# Antibody Fv design against a metal-sensitive transcriptional repressor from Eubacteriales

Target (residues unprefixed): MHEHQHPNAKAVSNRLAKAIGHLEKVKRMIDNGEDCSQVLIQLAAVKSAINNAGKVILVDHINHCIVDAVQENDFNKIDELSEAIRQFVK

Starting Fv (heavy chain H:, light chain L:, each numbered sequentially): VH: EVQLLESGGGLVQPGGSLRLSCAASGFTDDSILTMWVRQAPGKGLEWVSSITSSGRYIFYADTVKGRFTISRDNSKNTLYLQMNSLRAEDTAVYYCARDEYEGASYDTYWGQGTLVTVSS VL: QSALTQPASVSGSPGQSITISCTGTSSYVLLFDAVSWYQQHPGKAPKLMIYDVSKRPSGVSNRFSGSKSGNTASLTISGLQAEDEADYYCSSEDGSDPLVFGTGTKVTVL

This is the structural model for those sequences.
């Protein structure tokens, strides 16, 4: 596991908190039987917010993980990075 | 017709307290995020505080942290800002705003603002 | 100081196009494609003109368009009209705050 916090961790946490709040709203829309097209539009917005948070995490991780692997000569970090990318983009 | 209506502004001495209210009406859906934004006379917009619709997540600007408390009462569809230990630099028009969808359209809705003056 | 810098003023003649820039002071600002633009006439509340970099709320004229390149977002007003004279603010998220406003731009229609 990478020891250092990514430089954007607080920004990502704030973005995820807003996405959770919006997803709670979407869940209430479903529970209330609201129009499915409107639910899908807002759910897509939540999906986009989560995806953008993931992109920031990934870019930060790539930058730190590759630099650390080269400087520390520990190429297991590249294998860990490759698996994380695979899980996120599937 | 959707509307946000702020109240509770006024003149207060430094170190004093005020409680602002923002009543929401005409909205058919819940907000995504509701917030307070202030604007000092002749100055730009400054974010103050935000709260999610369930109240689960709350955020404050560093300049107000520890002094201001945001809250909401969903049964009254009302947002509050409790302002304590007020300072001259808190003098501003305070707007409430809410991010939401109305139908397929995203928007940010704003009230007209309420003036807070902090002066000896 | 604000994490988002705008020019203090921009002017144009009726019918022209103008562009207002919004530049992050560090590489982390504008990360999430969550740039908004607000119009504010004197004595009025702000109005949302653009969200998510380039999307318009319902009822906003297609004369308003937004874009982002690198660490700079831009608002373009085409076919400039007298009612476009107002203050304009960008907003985004920065590394520590879920919302930050730009320094503001006064648009003057000559």
């Amino acid at each position: 596991m990478h020891e250092h916090q990514h430089p954007n961790a607080k920004a990502v946490s704030n973005r995820l908190a807003k996405a959770i709040g919006h997803l709670e709203k979407v869940k209430r829309m479903i529970d209330n039987g609201e129009d499915c097209s409107q639910v899908l539009i807002q759910l897509a917005a939540v999906k986009s917010a989560i995806n953008n948070a993931g992109k920031v995490i990934l870019v930060d991780h790539i930058n730190h993980c590759i630099v650390d692997a080269v400087q520390e000569n520990d190429f297991n970090k590249i294998d860990e990075l490759s698996e994380a990318i695979r899980q996120f983009v599937k | 017709e959707v509307q946000l209506l702020e109240s509770g502004g006024g003149l207060v001495q430094p170190g004093g307290s005020l409680r602002l209210s923002c009543a929401a009406s005409g909205f058919t859906d819940d907000s995504i995020l509701t917030m307070w934004v202030r604007q000092a006379p002749g100055k730009g917009l400054e974010w103050v505080s935000s709260i999610t619709s369930s109240g689960r997540y709350i955020f404050y600007a560093d300049t107000v942290k520890g002094r201001f408390t945001i809250s909401r009462d969903n049964s009254k569809n009302t947002l509050y800002l409790q302002m304590n230990s007020l300072r001259a630099e808190d003098t501003a028009v305070y707007y409430c705003a809410r991010d939401e969808y109305e139908g397929a359209s995203y928007d940010t809705y704003w009230g007209q603002g309420t003036l807070v003056t902090v002066s000896s | 100081q604000s994490a988002l810098t705008q020019p203090a003023s921009v002017s144009g003649s009726p019918g022209q196009s103008i562009t207002i820039s919004c530049t992050g002071t560090s590489s982390y600002v504008l990360l999430f494609d969550a740039v908004s633009w607000y119009q504010q006439h004197p004595g009025k509340a702000p109005k949302l003109m653009i969200y998510d970099v380039s999307k318009r709320p319902s009822g906003v004229s297609n004369r308003f368009s937004g874009s982002k390149s690198g660490n700079t977002a831009s608002l373009t007003i085409s076919g400039l009209q007298a009612e476009d004279e107002a203050d304009y603010y960008c907003s985004s998220e920065d590394g520590s705050d879920p919302l930050v406003f730009g320094t503001g731009t006064k648009v003057t229609v000559l």

All structures and binding effects here are computed predictions, not measurements.

1. Flagging S to G at position H:53, R to S at H:56 and D to E at L:94: probably indistinguishable from the starting design, which remains the reference. In CDR-H2, H:G53 gives up a hydrogen bond to R28, and H:S56 replaces a salt bridge to E24 with a hydrogen bond. A new salt bridge between H:E100 and K25 may compensate.

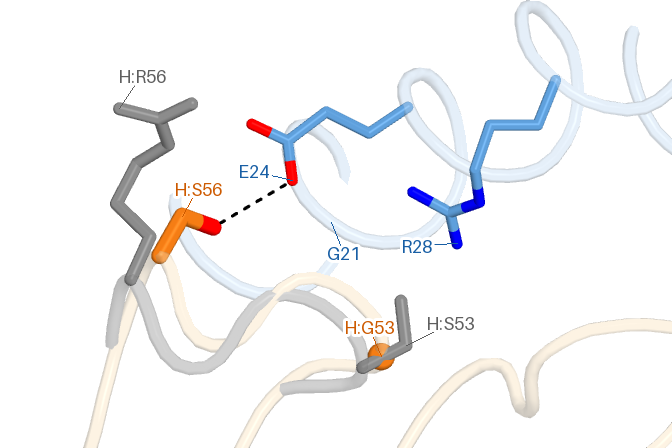
R to S at H:56 and S to G at H:53 near G21, E24 and R28, with old side chains gray, new ones orange and target residues blue. Here and below, any dashes link polar atoms that lie close in one sampled model; a bond that most other predictions lack is treated as absent in the text.

2. My guess from the model is that Y to R at position H:57, A to G at L:34 and P to R at L:98 greatly weaken binding. The mutant has no reliable placement. H:Y57 normally lies against A17 and I20, and L:P98 against N14. Arginine plausibly suits neither that nonpolar patch nor the surroundings of positively charged K18.

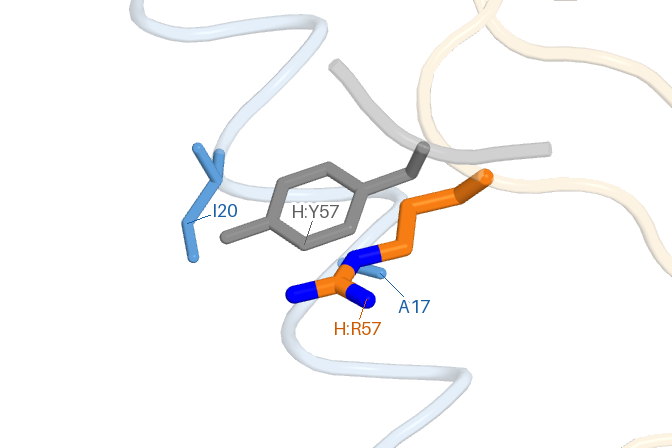
Y to R at H:57, with A17 and I20.

3. With T to Y at position H:52, S to R at H:53 and P to E at L:98, the predicted hold on the target loosens sharply. The larger H:Y52 meets A17 and K18 instead of G21. H:R53 replaces a hydrogen bond to R28 with likely charge repulsion, and L:E98 loses the backbone hydrogen bond to K18.

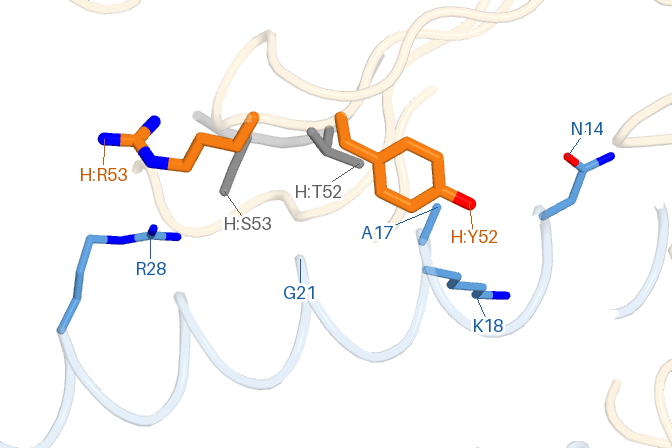
T to Y at H:52 and S to R at H:53, with A17, K18, G21 and R28.

4. For D to V at position H:29, I to T at H:32 and R to Q at H:56, predicted binding is lower. In CDR-H1, H:V29 removes a like charge near E34, and H:T32 keeps H22 while adding K25. Neutral H:Q56 loses the E24 salt bridge, a possible cost, although mutant 1 tolerates that loss with a hydrogen bond in its place.

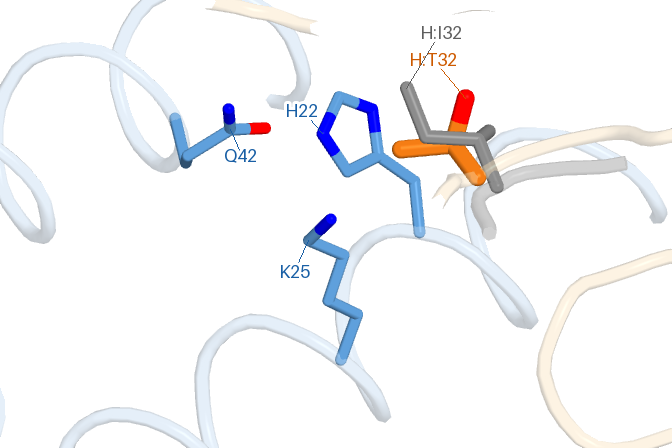
I to T at H:32, with H22, K25 and Q42.

5. Given E to Y at position H:100, Y to G at H:101 and S to E at L:96, the mutant is expected to surpass the reference in binding, and replaces it. The contacts do not explain why. In CDR-H3, H:Y100 only grazes K25, and H:G101 gives up packing against H22, Q42 and A45. L:E96 keeps the backbone hydrogen bond to N14, and its charge may suit this basic region.

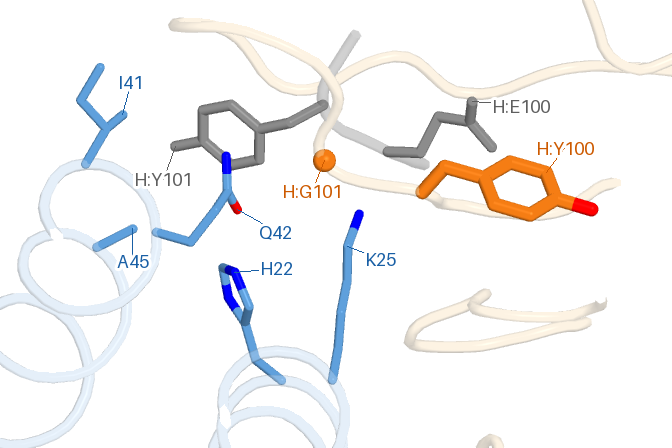
E to Y at H:100 and Y to G at H:101, with H22, K25, Q42 and A45.

6. Model output for L to D at position L:31, E to R at L:93 and G to Y at L:95: severely impaired binding. No dependable complex emerges. In CDR-L3, L:E93 forms salt bridges with R15 and K18, so reversing its charge is a likely cause. The mutant also removes the leucine that rests on V56.

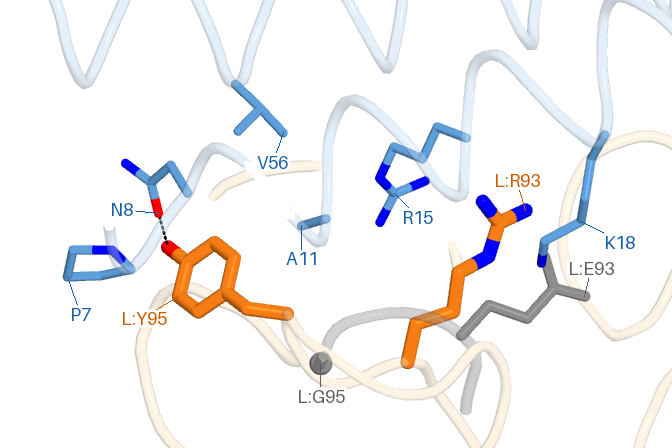
E to R at L:93 and G to Y at L:95, with A11, R15 and K18.

7. Flagging Y to H at position H:57, D to E at H:99 and Y to L at H:100: probably looser than the reference. H:H57 still covers A17 and I20, H:E99 keeps the salt bridge to K18, and H:L100 loses only a marginal contact with K25. The smaller, more polar histidine may suit its patch less well, but the contacts show no clear cause.

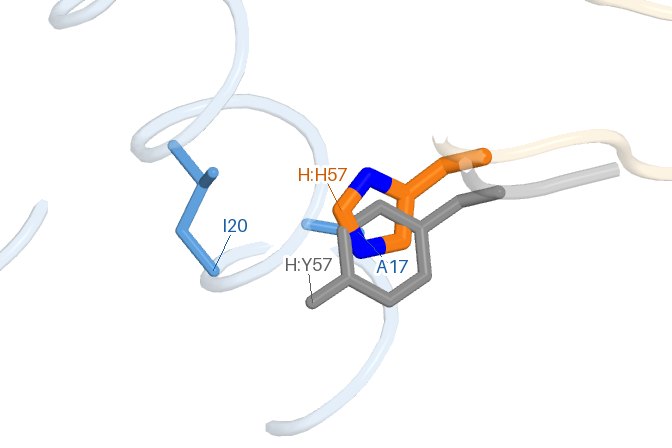
Y to H at H:57, with A17 and I20.

8. My guess from the model is that Y to I at position H:106, L to Q at L:31 and P to L at L:98 weaken binding substantially. Neither residue at H:106 steadily touches the target. Polar L:Q31 loses the hydrophobic contact with V56, and L:L98 only brushes N14. Removing proline may also let CDR-L3 change shape.

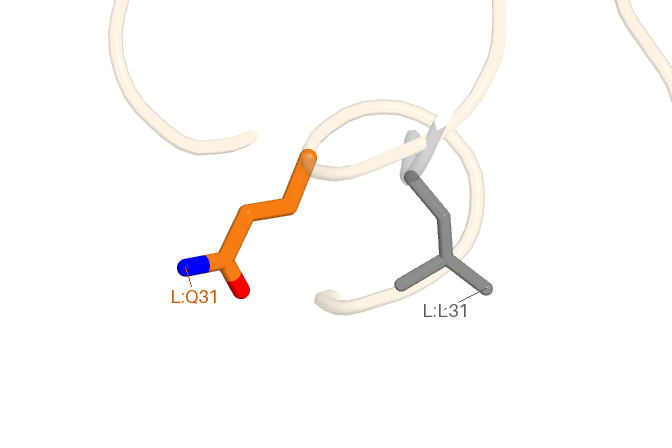
L to Q at L:31, with the old binder laid onto the new pose and no target residue close enough to draw.

9. With L to I at position L:31, A to N at L:34 and D to T at L:97, the modelled hold loosens. In CDR-L1, L:I31 keeps V56 and adds N8, while L:N34 settles against R15. However, neighbouring L:E96 loses its backbone hydrogen bond to N14, and L:T97 removes an acid near the basic helix. Either may outweigh the added packing.

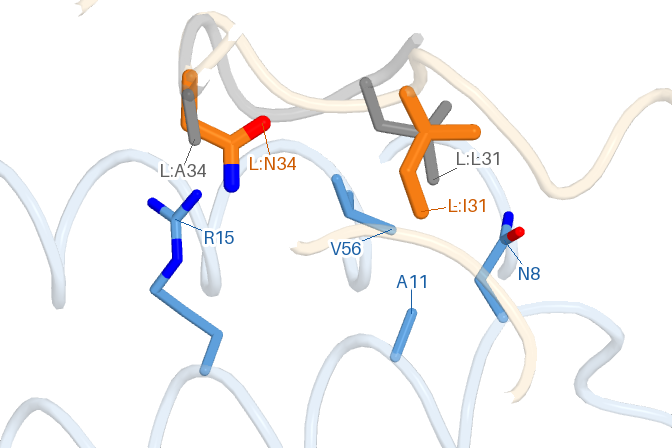
L to I at L:31 and A to N at L:34, with N8, R15 and V56.

10. For Y to D at position L:28, D to E at L:94 and L to F at L:99, computed binding is lower. The longer L:E94 gains a salt bridge to R15, and L:28 and L:99 make no steady target contact before or after. Contacts do not account for the decline, which could reflect altered loop support.

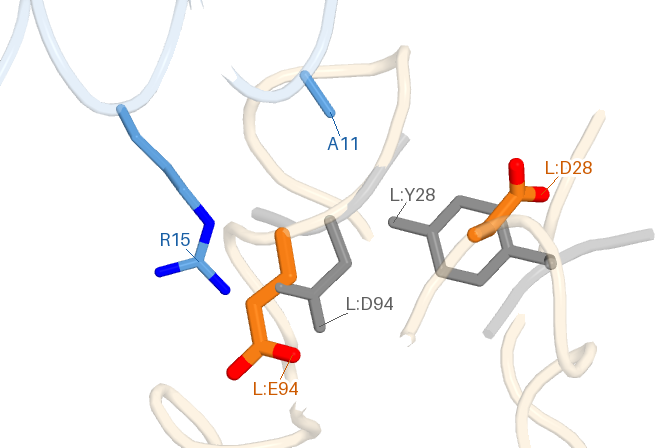
D to E at L:94 and Y to D at L:28, with A11 and R15.

11. Given I to E at position H:32, S to Q at H:53 and D to E at L:94, the mutant is expected to fall far short of the reference in binding. Its placement is uncertain. A charge replaces the isoleucine lying on H22 and K25, and glutamine may crowd the space beside G21. L:E94, tolerated in mutant 1, is a less likely cause.

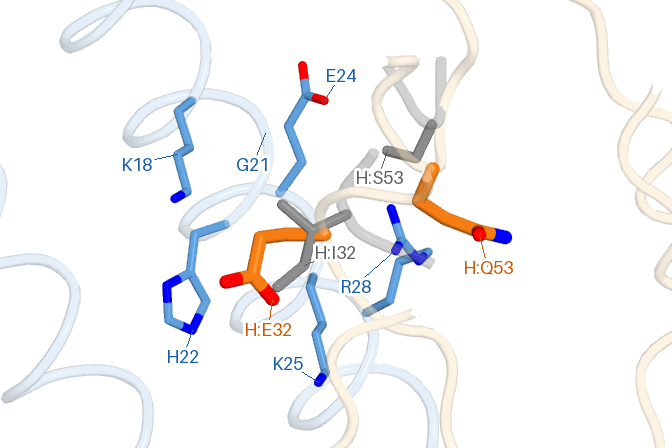
I to E at H:32 and S to Q at H:53, with G21, H22, K25 and R28.

12. Model output for D to S at position H:30, T to E at H:52 and D to R at L:97: heavily impaired binding. There is no trustworthy structure to inspect. The mutant removes an acid beside R28 and reverses a charge near N14. It also enlarges H:52 next to A17, where room may be limited, as mutant 3 suggests.

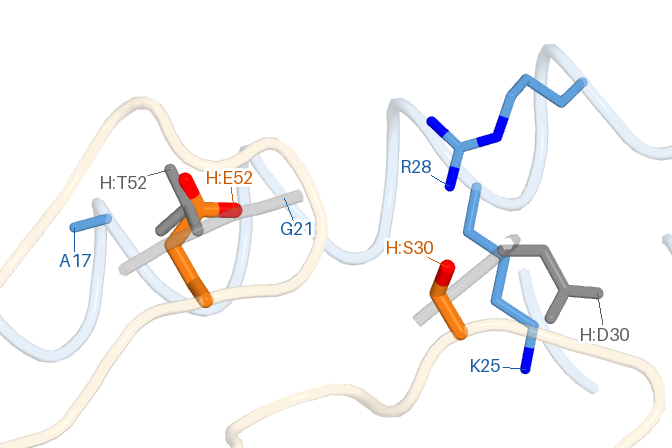
D to S at H:30 and T to E at H:52, with A17, G21 and R28.

13. Flagging E to S at position H:102, Y to F at H:106 and L to D at L:31: probably looser than the reference. The heavy-chain mutations affect little direct contact. L:D31 only skims N8 and V56, consistent with a carboxylate being a poor partner for valine.

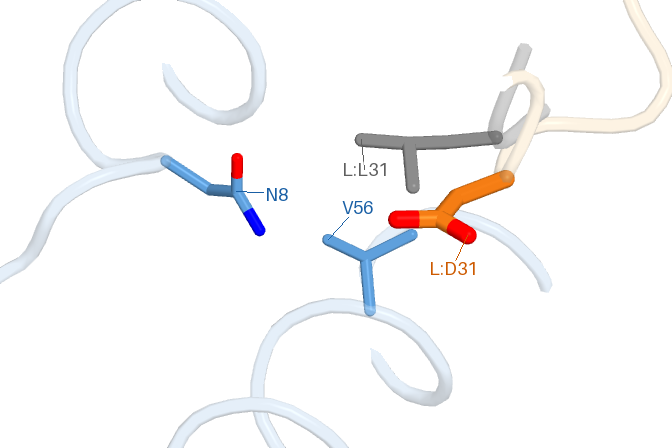
L to D at L:31, with N8 and V56.

14. My guess from the model is that G to F at position H:101, F to M at L:32 and G to K at L:95 strengthen binding. This mutant becomes the reference. H:F101 restores an aromatic ring against H22 and Q42. L:K95 packs against P7 and makes a backbone hydrogen bond with A11, while L:M32 has no steady contact. Elsewhere, H:D29 gains a salt bridge to K25. The added packing plausibly helps, but no mutation is tested alone.

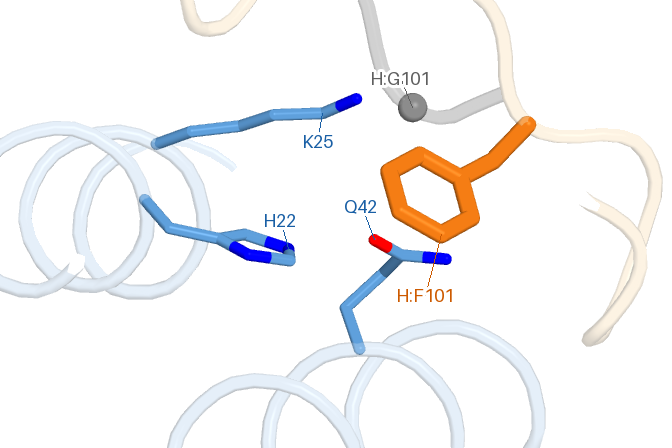
G to F at H:101, with H22, K25 and Q42.

15. With R to H at position H:56, Y to L at H:57 and F to Y at H:59, the predicted hold loosens markedly. H:H56 loses E24, H:L57 keeps A17 but loses I20, and H:Y59 keeps N14 but loses A17. CDR-H2 thus gives up both charge pairing and nonpolar coverage, which probably explains the drop.

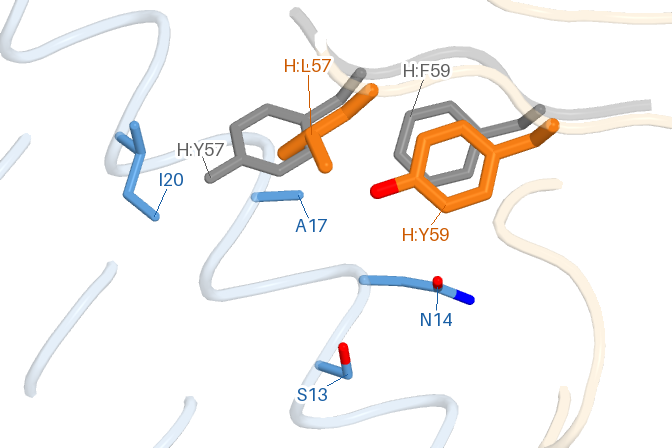
Y to L at H:57 and F to Y at H:59, with N14, A17 and I20.

16. For F to L at position H:101, E to D at L:96 and P to R at L:98, predicted binding is much lower. The model cannot place the mutant confidently. It removes the ring against H22 and shortens the residue whose backbone binds N14. As in mutant 2, L:R98 may be repelled by K18.

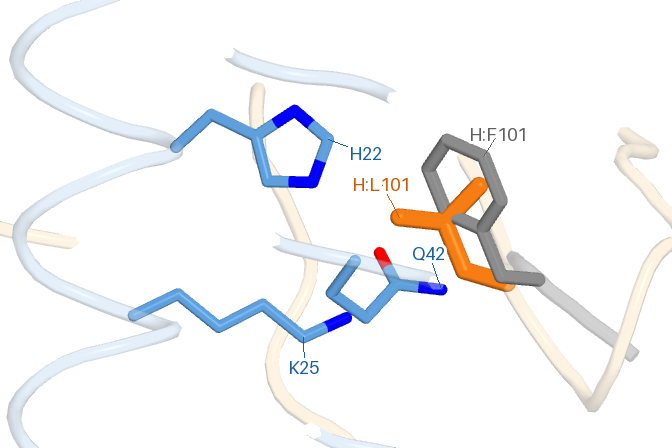
F to L at H:101, with the mutant laid onto the earlier design's pose near H22, K25 and Q42.

17. Given F to L at position H:101, G to M at H:103 and D to Y at L:94, the mutant is expected to bind far less well than the reference. H:L101 keeps Q42 but loses H22, and the backbone hydrogen bond at H:103 shifts from Q42 to Q38. L:Y94 only grazes R15. Salt bridges from H:D29 to K25 and L:D33 to R15 disappear, suggesting a wider disturbance.

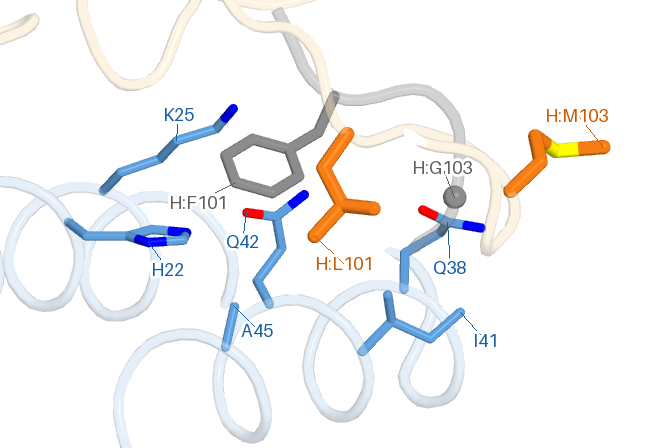
F to L at H:101 and G to M at H:103, with H22, Q38 and Q42.

Mutant 14 is the best design overall, carrying H:Y100, H:F101, L:M32, L:K95 and L:E96. It is predicted to bind better than the start, with moderate confidence in its interface.

Final Fv: VH: EVQLLESGGGLVQPGGSLRLSCAASGFTDDSILTMWVRQAPGKGLEWVSSITSSGRYIFYADTVKGRFTISRDNSKNTLYLQMNSLRAEDTAVYYCARDYFEGASYDTYWGQGTLVTVSS VL: QSALTQPASVSGSPGQSITISCTGTSSYVLLMDAVSWYQQHPGKAPKLMIYDVSKRPSGVSNRFSGSKSGNTASLTISGLQAEDEADYYCSSEDKEDPLVFGTGTKVTVL

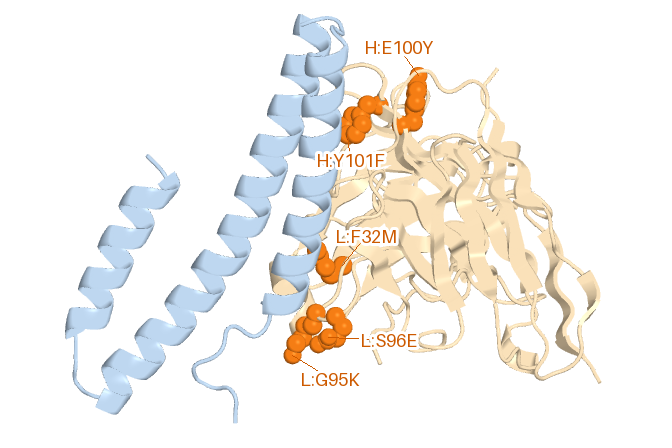
The final complex, with the target pale blue, the binder pale orange and side chains that differ from the start as orange spheres.

The predictions favor acids facing the target's basic helix: L:D33 at R15, L:E93 at R15 and K18, H:D29 at K25 and H:D30 at R28. E24 takes a positive partner or hydrogen-bond donor, here H:R56 and H:S54. Nonpolar patches favor aromatic H:Y57 and H:F59 around A17 and I20, H:I32 on H22, and leucines L:30 and L:31 on V59 and V56. H:F101 suits H22 and Q42, although glycine there also appears in an improved mutant. Backbone hydrogen bonds from L:95, L:96 and H:103 reach A11, N14 and Q42.

The predictions disfavor enlarging H:52, placing arginine at H:53, L:93 or L:98, making L:31 polar, and replacing H:Y57 or L:P98. Because every mutant combines mutations, these preferences are inferences rather than isolated effects.